Mutating a minibinder against a glycine cleavage system H protein

The target was the glycine cleavage system H protein from an unclassified Candidatus Hydrogenedentes.

Target sequence: MNPDTLKYTEDHEWIVEQRGLYVVGITEYAVDELGEITFVELPEVGRRLERGEDAAVLESVKAASDVLCPVTGVVAEVNDILEMEPDLINRDTYGKGWILKLKDVNVEEYEELMDSRSYRGYLKTVE

Starting binder, 65 residues: SELDRLKREFRERFEAGEDVEDIFRELNAYVKKRLWATGSPELKERYRHQKRELQILYQKYKALQ

Co-folded model of the target and the binder:
């Protein structure tokens, strides 16, 4: 996916609407901070998540980190490949490294998120 | 232990010629179902450990396939 077309959170998640589903992953900034990802715990499909709730857990050689749900919604799909090849998040962060997809999303929460330009500006304040 | 049983089953199915991804998906689904069903923090961590070990076996046998 093109990073310029995604929406972003202050917690370094990305999200985009595609074909009625909202695809969620983490940014290259978060990947660089974590290092090589070695294990992923994914949510159960059908679970309802509130904005900011723990959606997934990533473990790296350096640390564990939560992926926070960017918007309120229902888990429609998870990227099961990550259970076999978790470093796909490192290798294809904005593509095949997607983590989960949401349905029944709170669109107002989605529309409030940072666009790519705003996120790049935000990153300058935390670096 | 249940982990020893899972490891033995993985190896035996690999040696029988089953696809490594298919073996992983089935065994991992079994553990994942139990992980989601329990409220016990101790059992949850045990199931997470089993999942980590299954991923290690996947990588091992995938490299041999």
């Amino acid at each position: 996916m093109n990073p310029d077309t995604l929406k972003y959170t202050e917690d370094h998640e990305w999200i985009v609407e595609q074909r009625g589903l909202y695809v969620v992953g983490i940014t290259e900034y978060a990947v660089d901070e974590l290092g090589e990802i070695t294990f992923v715990e994914l949510p159960e499909v059908g679970r309802r998540l509130e904005r900011g709730e723990d959606a997934a857990v990533l473990e790296s050689v350096k640390a564990a980190s939560d992926v926070l749900c960017p918007v309120t919604g229902v888990v429609a799909e998870v990227n099961d490949i990550l259970e076999m090849e978790p470093d796909l998040i490192n290798r294809d962060t904005y593509g095949k490294g997607w983590i989960l997809k949401l349905k029944d999303v709170n669109v107002e929460e989605y529309e409030e998120l940072m666009d790519s330009r705003s996120y790049r500006g935000y990153l300058k304040t935390v670096e | 232990s249940e982990l020893d049983r899972l490891k033995r089953e993985f190896r035996e199915r690999f040696e029988a010629g089953e696809d490594v991804e298919d073996i992983f998906r089935e065994l991992n689904a079994y553990v994942k179902k139990r992980l989601w069903a329990t409220g016990s923090p101790e059992l949850k961590e045990r199931y997470r450990h089993q999942k980590r070990e299954l991923q290690i076996l996947y990588q091992k046998y995938k490299a041999l396939q």

Every structure and change in binding described here came from computation, and none was measured at the bench.

The first mutant, F24->R, was predicted to strongly disfavor complex formation. In the starting design, F24 in the binder's second helix lay against E83 and M84 on a helix of the target. With arginine there, no reliable binding arrangement emerged. A positive charge might seem a good match for E83, but the flat, nonpolar ring probably offered M84 a surface that a flexible, charged chain could not. The starting design remained the best design so far.

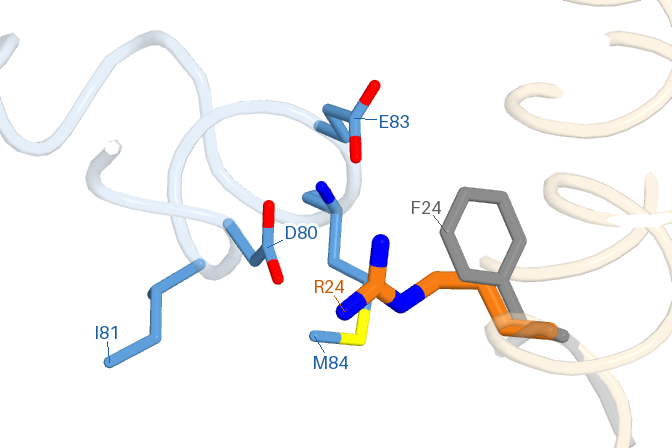
F24->R laid onto the earlier design's pose near target D80, I81, E83 and M84, with the old side chain gray, the new one orange and the target's residues blue. Only one of the repeated predictions is pictured each time, with dashes for its possible hydrogen bonds; the text goes by what most predictions agree on, which may be fewer bonds.

F24->H gave a much worse predicted binder. Again the two proteins could not be placed together with confidence. Histidine kept a flat ring, but a smaller and more polar one, which suggested that ring shape alone was not enough against the target's E83 and M84. The binder kept F24.

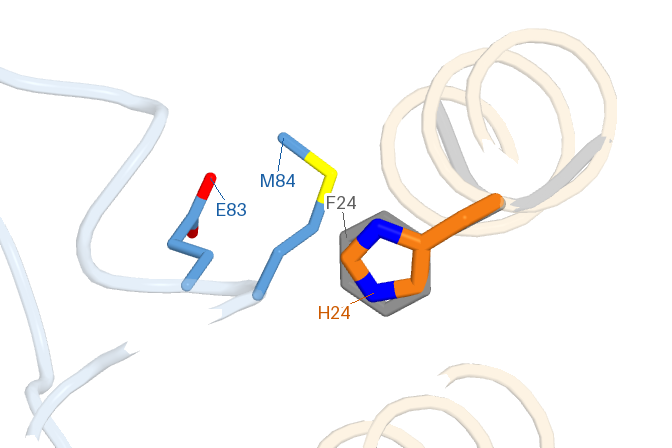
F24->H laid onto the earlier design's pose, beside target E83 and M84.

W36->Y likely made the binder tighter than the best design so far. The tryptophan, further along the second helix, had rested on E44 in a target loop. Tyrosine kept that contact, lay against P43 as well, and hydrogen bonded to the backbone of L42 and P43. Next door, the binder's L35 came into contact with target E41. Loops often leave backbone groups exposed, and a hydroxyl at the tip of a ring appeared well placed to use them. W36->Y was carried forward.

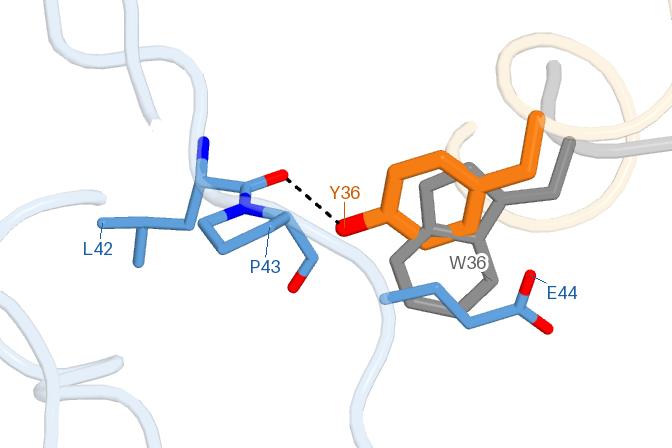
W36->Y with target L42, P43 and E44.

With L35->F, predicted affinity for the target stayed about the same. Phenylalanine sat against E41, on a target strand, just as leucine had. Elsewhere, the binder's Y36 lost its hydrogen bond to the P43 backbone, K51 its salt bridge to E83, and Q55 its hydrogen bond to the T38 backbone. Either these mattered little or the larger ring made up for them. The mutation was not adopted at this step.

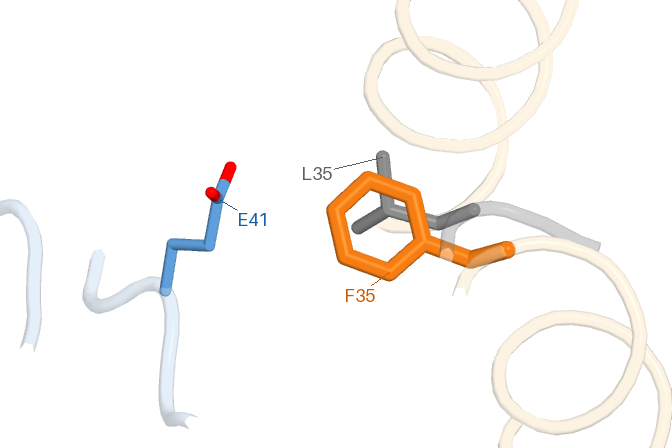
L35->F with target E41.

In the R25->L mutant, the modelled interaction with the target was weakened. In the best design so far, R25 on the second helix formed a salt bridge with target D80. Leucine could not pair with that charge and only grazed M84, while the binder's Q55 also lost contact with M84. The likely cost was giving up a charge pair on an acidic surface for very little nonpolar contact. R25 stayed.

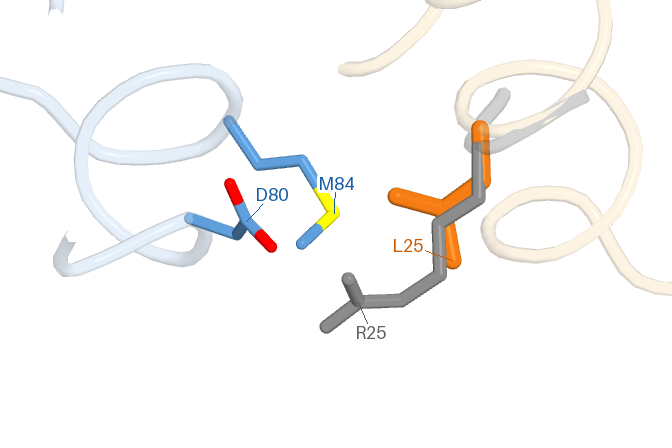
R25->L with target D80 and M84.

Introducing R52->K was expected to raise binding to the target. This position, in the binder's third helix, faced the target's strands, where arginine lay against F39 and formed a salt bridge with E59. Lysine did the same, and the only other change was that the binder's Q55 came away from M84. The contacts therefore did not explain the gain, though the slimmer side chain may have fitted more easily. R52->K joined W36->Y in the best design so far.

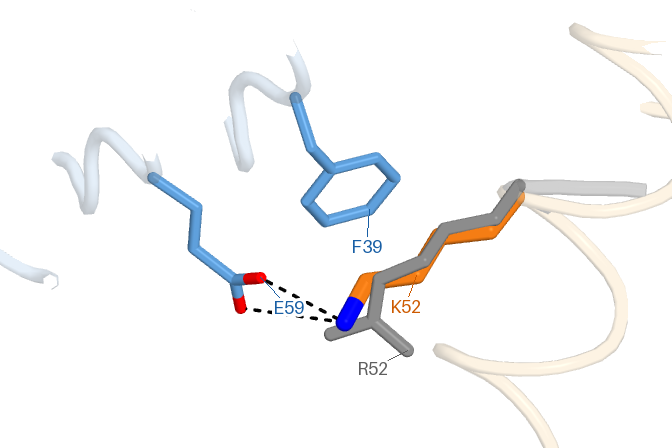
R52->K with target F39 and E59.

L43->G + Y61->L likely disfavored complex formation. Both positions lay in the binder's third helix, and neither touched the target consistently before or after. The one change at the interface, the binder's K32 settling against E83, gave no obvious reason for a loss. Glycine tends to destabilize helices, and removing a tyrosine can disturb a protein's own packing, so the effect may have come through the binder's fold. Neither mutation could be singled out, and both were dropped.

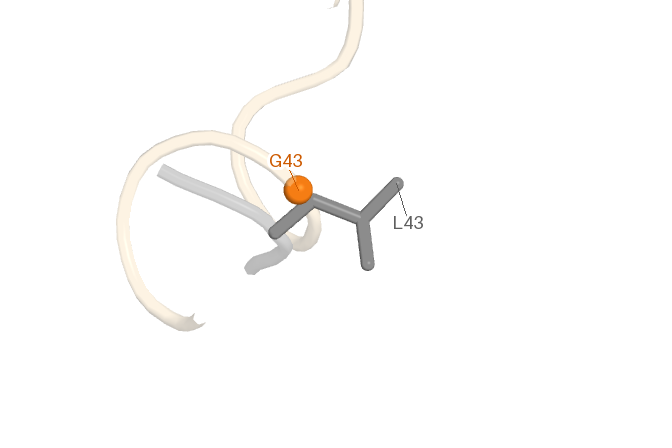
L43->G, with no target residue near enough to be drawn.

Y36->R + Q55->L made for a worse predicted binder. Arginine at 36 still leaned on target E44, but lost tyrosine's contact with P43 and its hydrogen bonds to the loop backbone. Leucine at 55, in the third helix, kept contact with P86 and added M84, but could not make glutamine's hydrogen bond to the T38 backbone. The binder's R25 also traded its salt bridge with D80 for contact with M84, and Q59 lost its hydrogen bond to the M84 backbone. The added nonpolar contact apparently did not repay the lost polar ones, though the blame could not be divided. The pair was discarded.

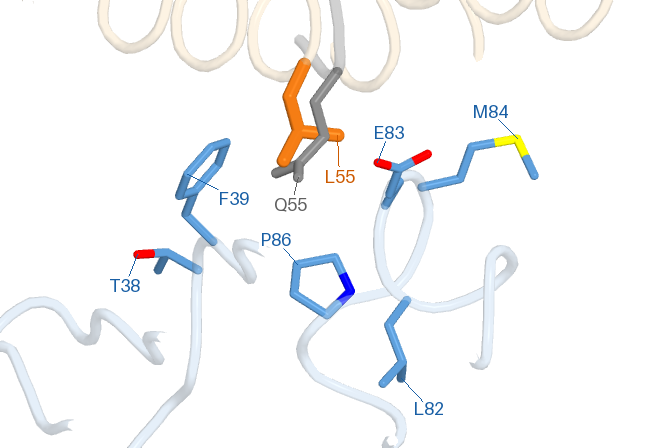
Q55->L with target T38, F39, L82, E83, M84 and P86.

F24->M + Y36->I likely left the binder far looser than the best design so far. No dependable complex was obtained, so there were no new contacts to inspect. Both replacements were hydrophobic, but methionine lacked the rigid ring that had lain on target E83 and M84, and isoleucine had neither the reach nor the hydroxyl to engage the L42 and P43 backbone. Either change might have been enough, and neither was kept.

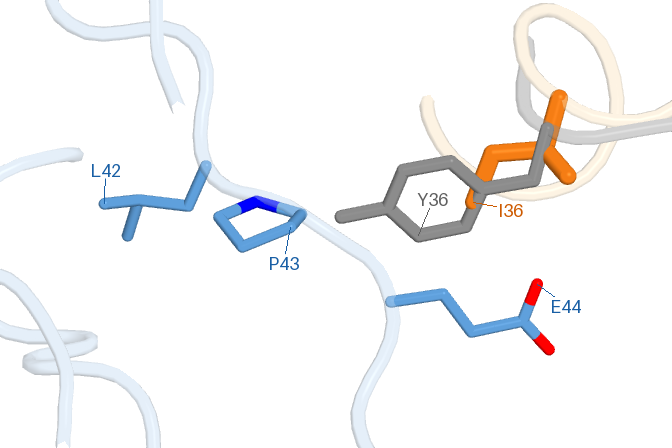
Y36->I with target L42, P43 and E44.

With L35->M, predicted affinity worsened. By this stage the binder's L35 only brushed target E41, and methionine did no more. Nearby, R48 in the binder's third helix shifted its packing from E41 to F39. These small changes did not clearly account for the result, and the mutation was set aside.

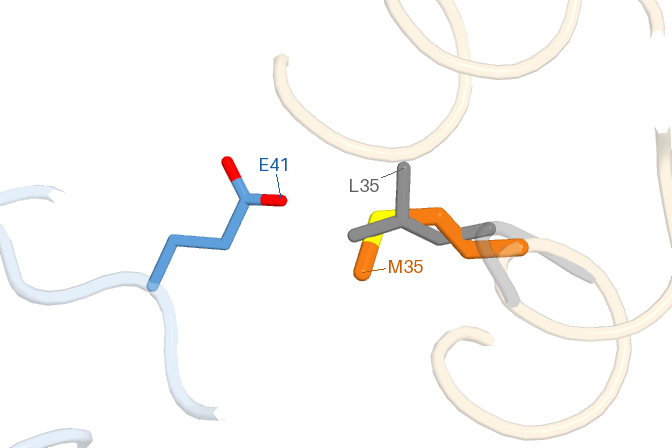
L35->M with target E41.

In the F24->K mutant, the computed interaction was greatly weakened. As with arginine, the complex could not be modelled with confidence. Lysine has a stretch of nonpolar carbon and a charge opposite to that of target E83, yet these evidently did not replace a phenyl ring lying across E83 and M84. F24 was retained.

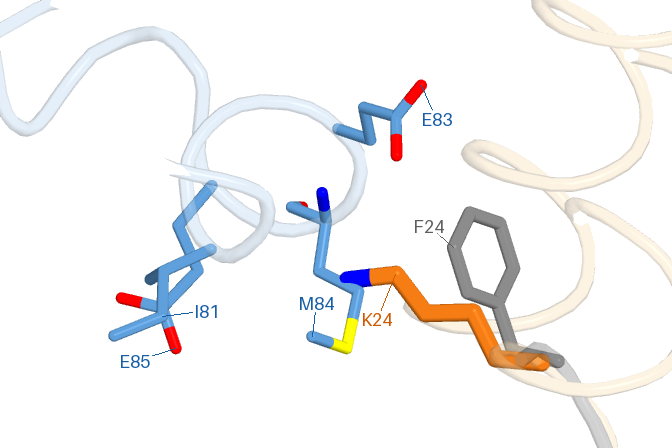
F24->K laid onto the earlier design's pose, near target I81, E83, M84 and E85.

Introducing L35->F + I56->K was predicted to raise binding. Phenylalanine made proper contact with target E41, where leucine had only brushed it. Position 56, in the third helix, had no lasting contact with the target as either isoleucine or lysine. The binder's K32 settled against E83, R48 moved its packing from E41 to F39, and K51 lost its salt bridge with E83.

It would be tempting to credit the lysine, since L35->F alone had been neutral and extra positive charge could suit an acidic target even at a distance. But that earlier mutant still had R52, and I56->K was not tried alone, so the gain belonged to the pair. Both were carried forward, alongside Y36 and K52.

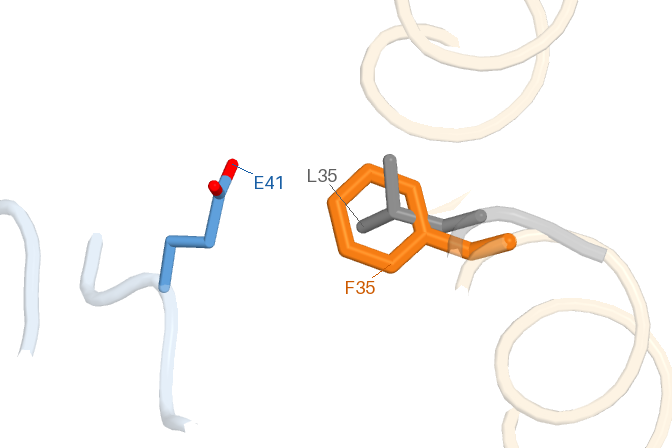
L35->F with target E41.

F35->D + K51->Y likely disfavored complex formation by a wide margin. Aspartate at 35 lost the contact with target E41, and would have brought a negative charge near it. Tyrosine at 51, in the third helix, kept lysine's contact with F39, and both lay against E83 and hydrogen bonded to its backbone. However, the binder as a whole shifted. Its Y36 left the L42 backbone to pack and hydrogen bond with E41, N28 lost its hydrogen bond to E83, K32 no longer rested on E83, and R25 came against M84. The pair made the binder less positive, which plausibly hurt on this acidic face despite the new contacts. Neither mutation was kept.

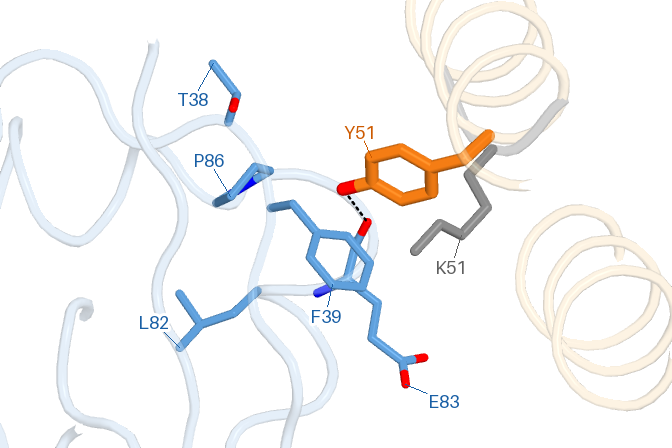
K51->Y, with the old binder laid onto the new pose, near target T38, F39, L82, E83 and P86.

F24->E + K52->V produced a far worse predicted binder. The model found no convincing way to dock it. Glutamate replaced the ring with a negative charge beside target E83, while valine could not form the salt bridge with E59 and had less reach toward F39. Both looked unfavorable, but their effects could not be separated, and the best design so far stood.

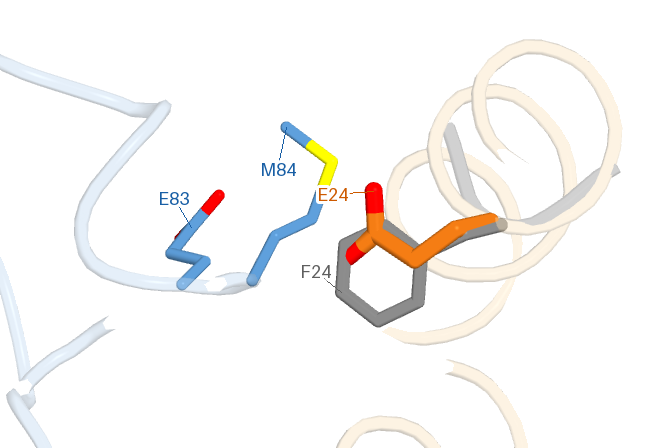
F24->E laid onto the earlier design's pose, beside target E83 and M84.

K52->F likely made the binder much looser than the best design so far. Phenylalanine still lay against target F39, but the salt bridge to E59 was gone. The neighbors rearranged too: the binder's R48 moved its packing from F39 to E41, K51 paired with E41, and Q55 turned to F39, leaving both P86 and the T38 backbone. Since arginine and lysine had each paired with E59, the simplest reading was that position 52 needed a positive charge as well as contact with F39, though the ring's bulk may have added to the loss. K52 stayed.

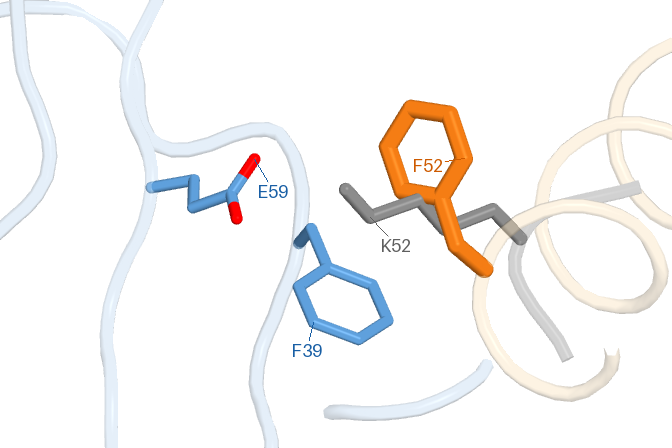
K52->F with target F39 and E59.

With F24->I + Y36->W, predicted affinity fell sharply. The resulting complex was too uncertain to interpret. Tryptophan would have given up tyrosine's hydrogen bond to the target's L42 backbone, but it had supported a complex in the starting design. Suspicion therefore fell more on isoleucine, a short, branched substitute for the ring on E83 and M84, although this mutant did not isolate it. Both were dropped.

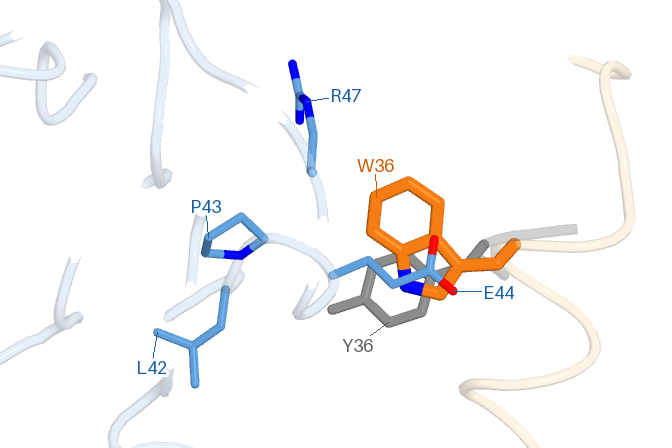
Y36->W laid onto the earlier design's pose, near target L42, P43, E44 and R47.

In the F24->N + Y58->P mutant, the predicted interaction was severely weakened. Here too, no trustworthy placement was found. The binder's F24 and Y58 had both rested on target M84, from the second and third helices respectively, and the pair removed both rings. Asparagine is small and polar, and proline could also have distorted the third helix, so there were several possible causes. Neither was adopted.

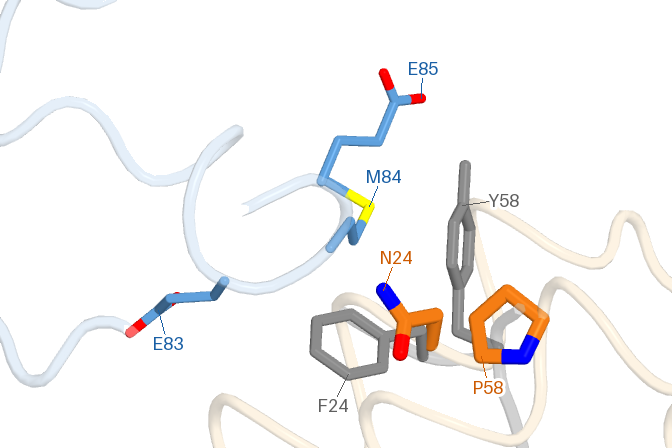
F24->N + Y58->P laid onto the earlier design's pose, near target E83, M84 and E85.

Introducing N28->L was expected to lower binding substantially. N28, a helical turn beyond F24, had hydrogen bonded to target E83. Leucine, of similar size, lay against E83 but had no hydrogen bond to offer. The binder's Q55 also left P86 and bonded to the E83 backbone. Covering a carboxylate with a nonpolar group while removing its partner is generally costly, and that was probably the trouble here. N28 was retained.

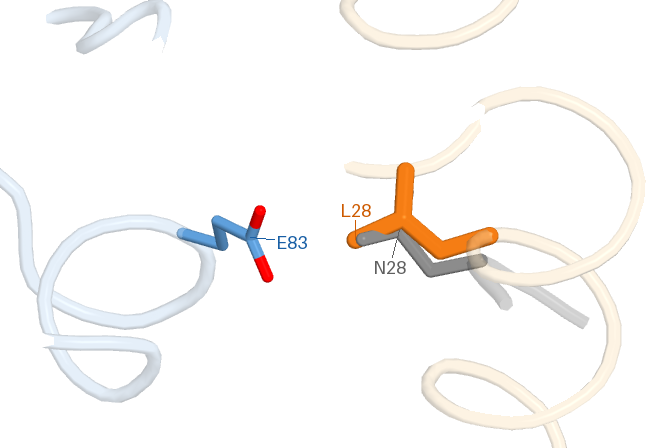
N28->L with target E83.

F24->Y likely disfavored complex formation. The loss was milder than with the other replacements at this position. Tyrosine preserved the contacts with target E83 and M84 and added a hydrogen bond to the E83 backbone, as did the binder's Q55, while R25 lost its salt bridge with D80. The six-membered ring seemed sufficient to hold the pose, but accommodating the hydroxyl may have cost more than the new bonds returned. The mutation was not kept.

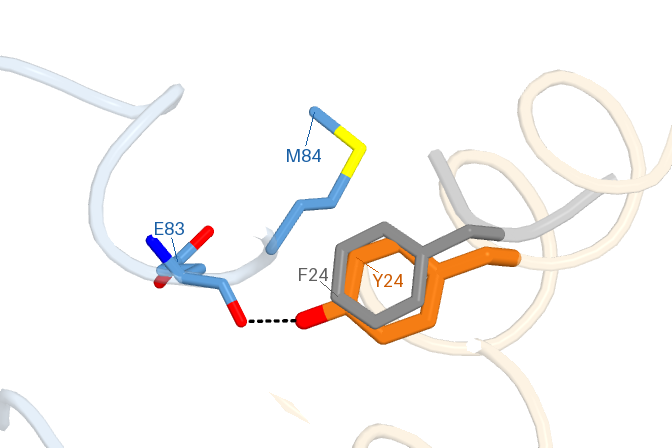
F24->Y with target E83 and M84.

The best design overall was the one reached with L35->F + I56->K, carrying L35->F + W36->Y + R52->K + I56->K relative to the start. It was predicted to bind far better than the starting design, and its interface was modelled with confidence.

Final sequence: SELDRLKREFRERFEAGEDVEDIFRELNAYVKKRFYATGSPELKERYRHQKKELQKLYQKYKALQ

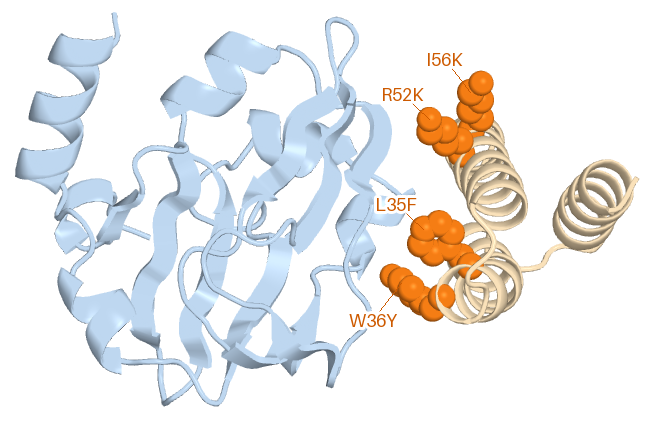
The whole final complex, with the target pale blue, the binder pale orange and the side chains that differ from the start as orange spheres.

For this target, the predictions favored a binder that covered the exposed M84 and F39 while supplying partners for the acidic residues around them. At the target's helical patch, that meant phenylalanine at binder position 24 against E83 and M84, asparagine at 28 to hydrogen bond with E83, and arginine at 25 to pair with D80. At the strands, it meant a positive side chain at 52, preferably lysine, to lie on F39 and pair with E59. At the loop from L42 to E44, tyrosine at 36 was preferred, probably because it could both pack and hydrogen bond to the backbone. Phenylalanine at 35, against E41, helped only in a design that also had lysines at 52 and 56.

The remaining contacts were tested only in pairs or not at all. They came from the binder's E21, Y58 and Q59 around target M84, K32 on E83, R48 on F39 and E41, K51 on F39, and Q55 on P86 and the T38 backbone.

The predictions argued against any tested replacement of F24, even tyrosine, and against nonpolar substitutes at 25, 28 or 52, where the original side chain partnered a carboxylate. Methionine at 35 also fared worse. On weaker evidence from paired mutations, they discouraged adding acidic residues opposite this acidic face and putting glycine or proline into the binder's third helix.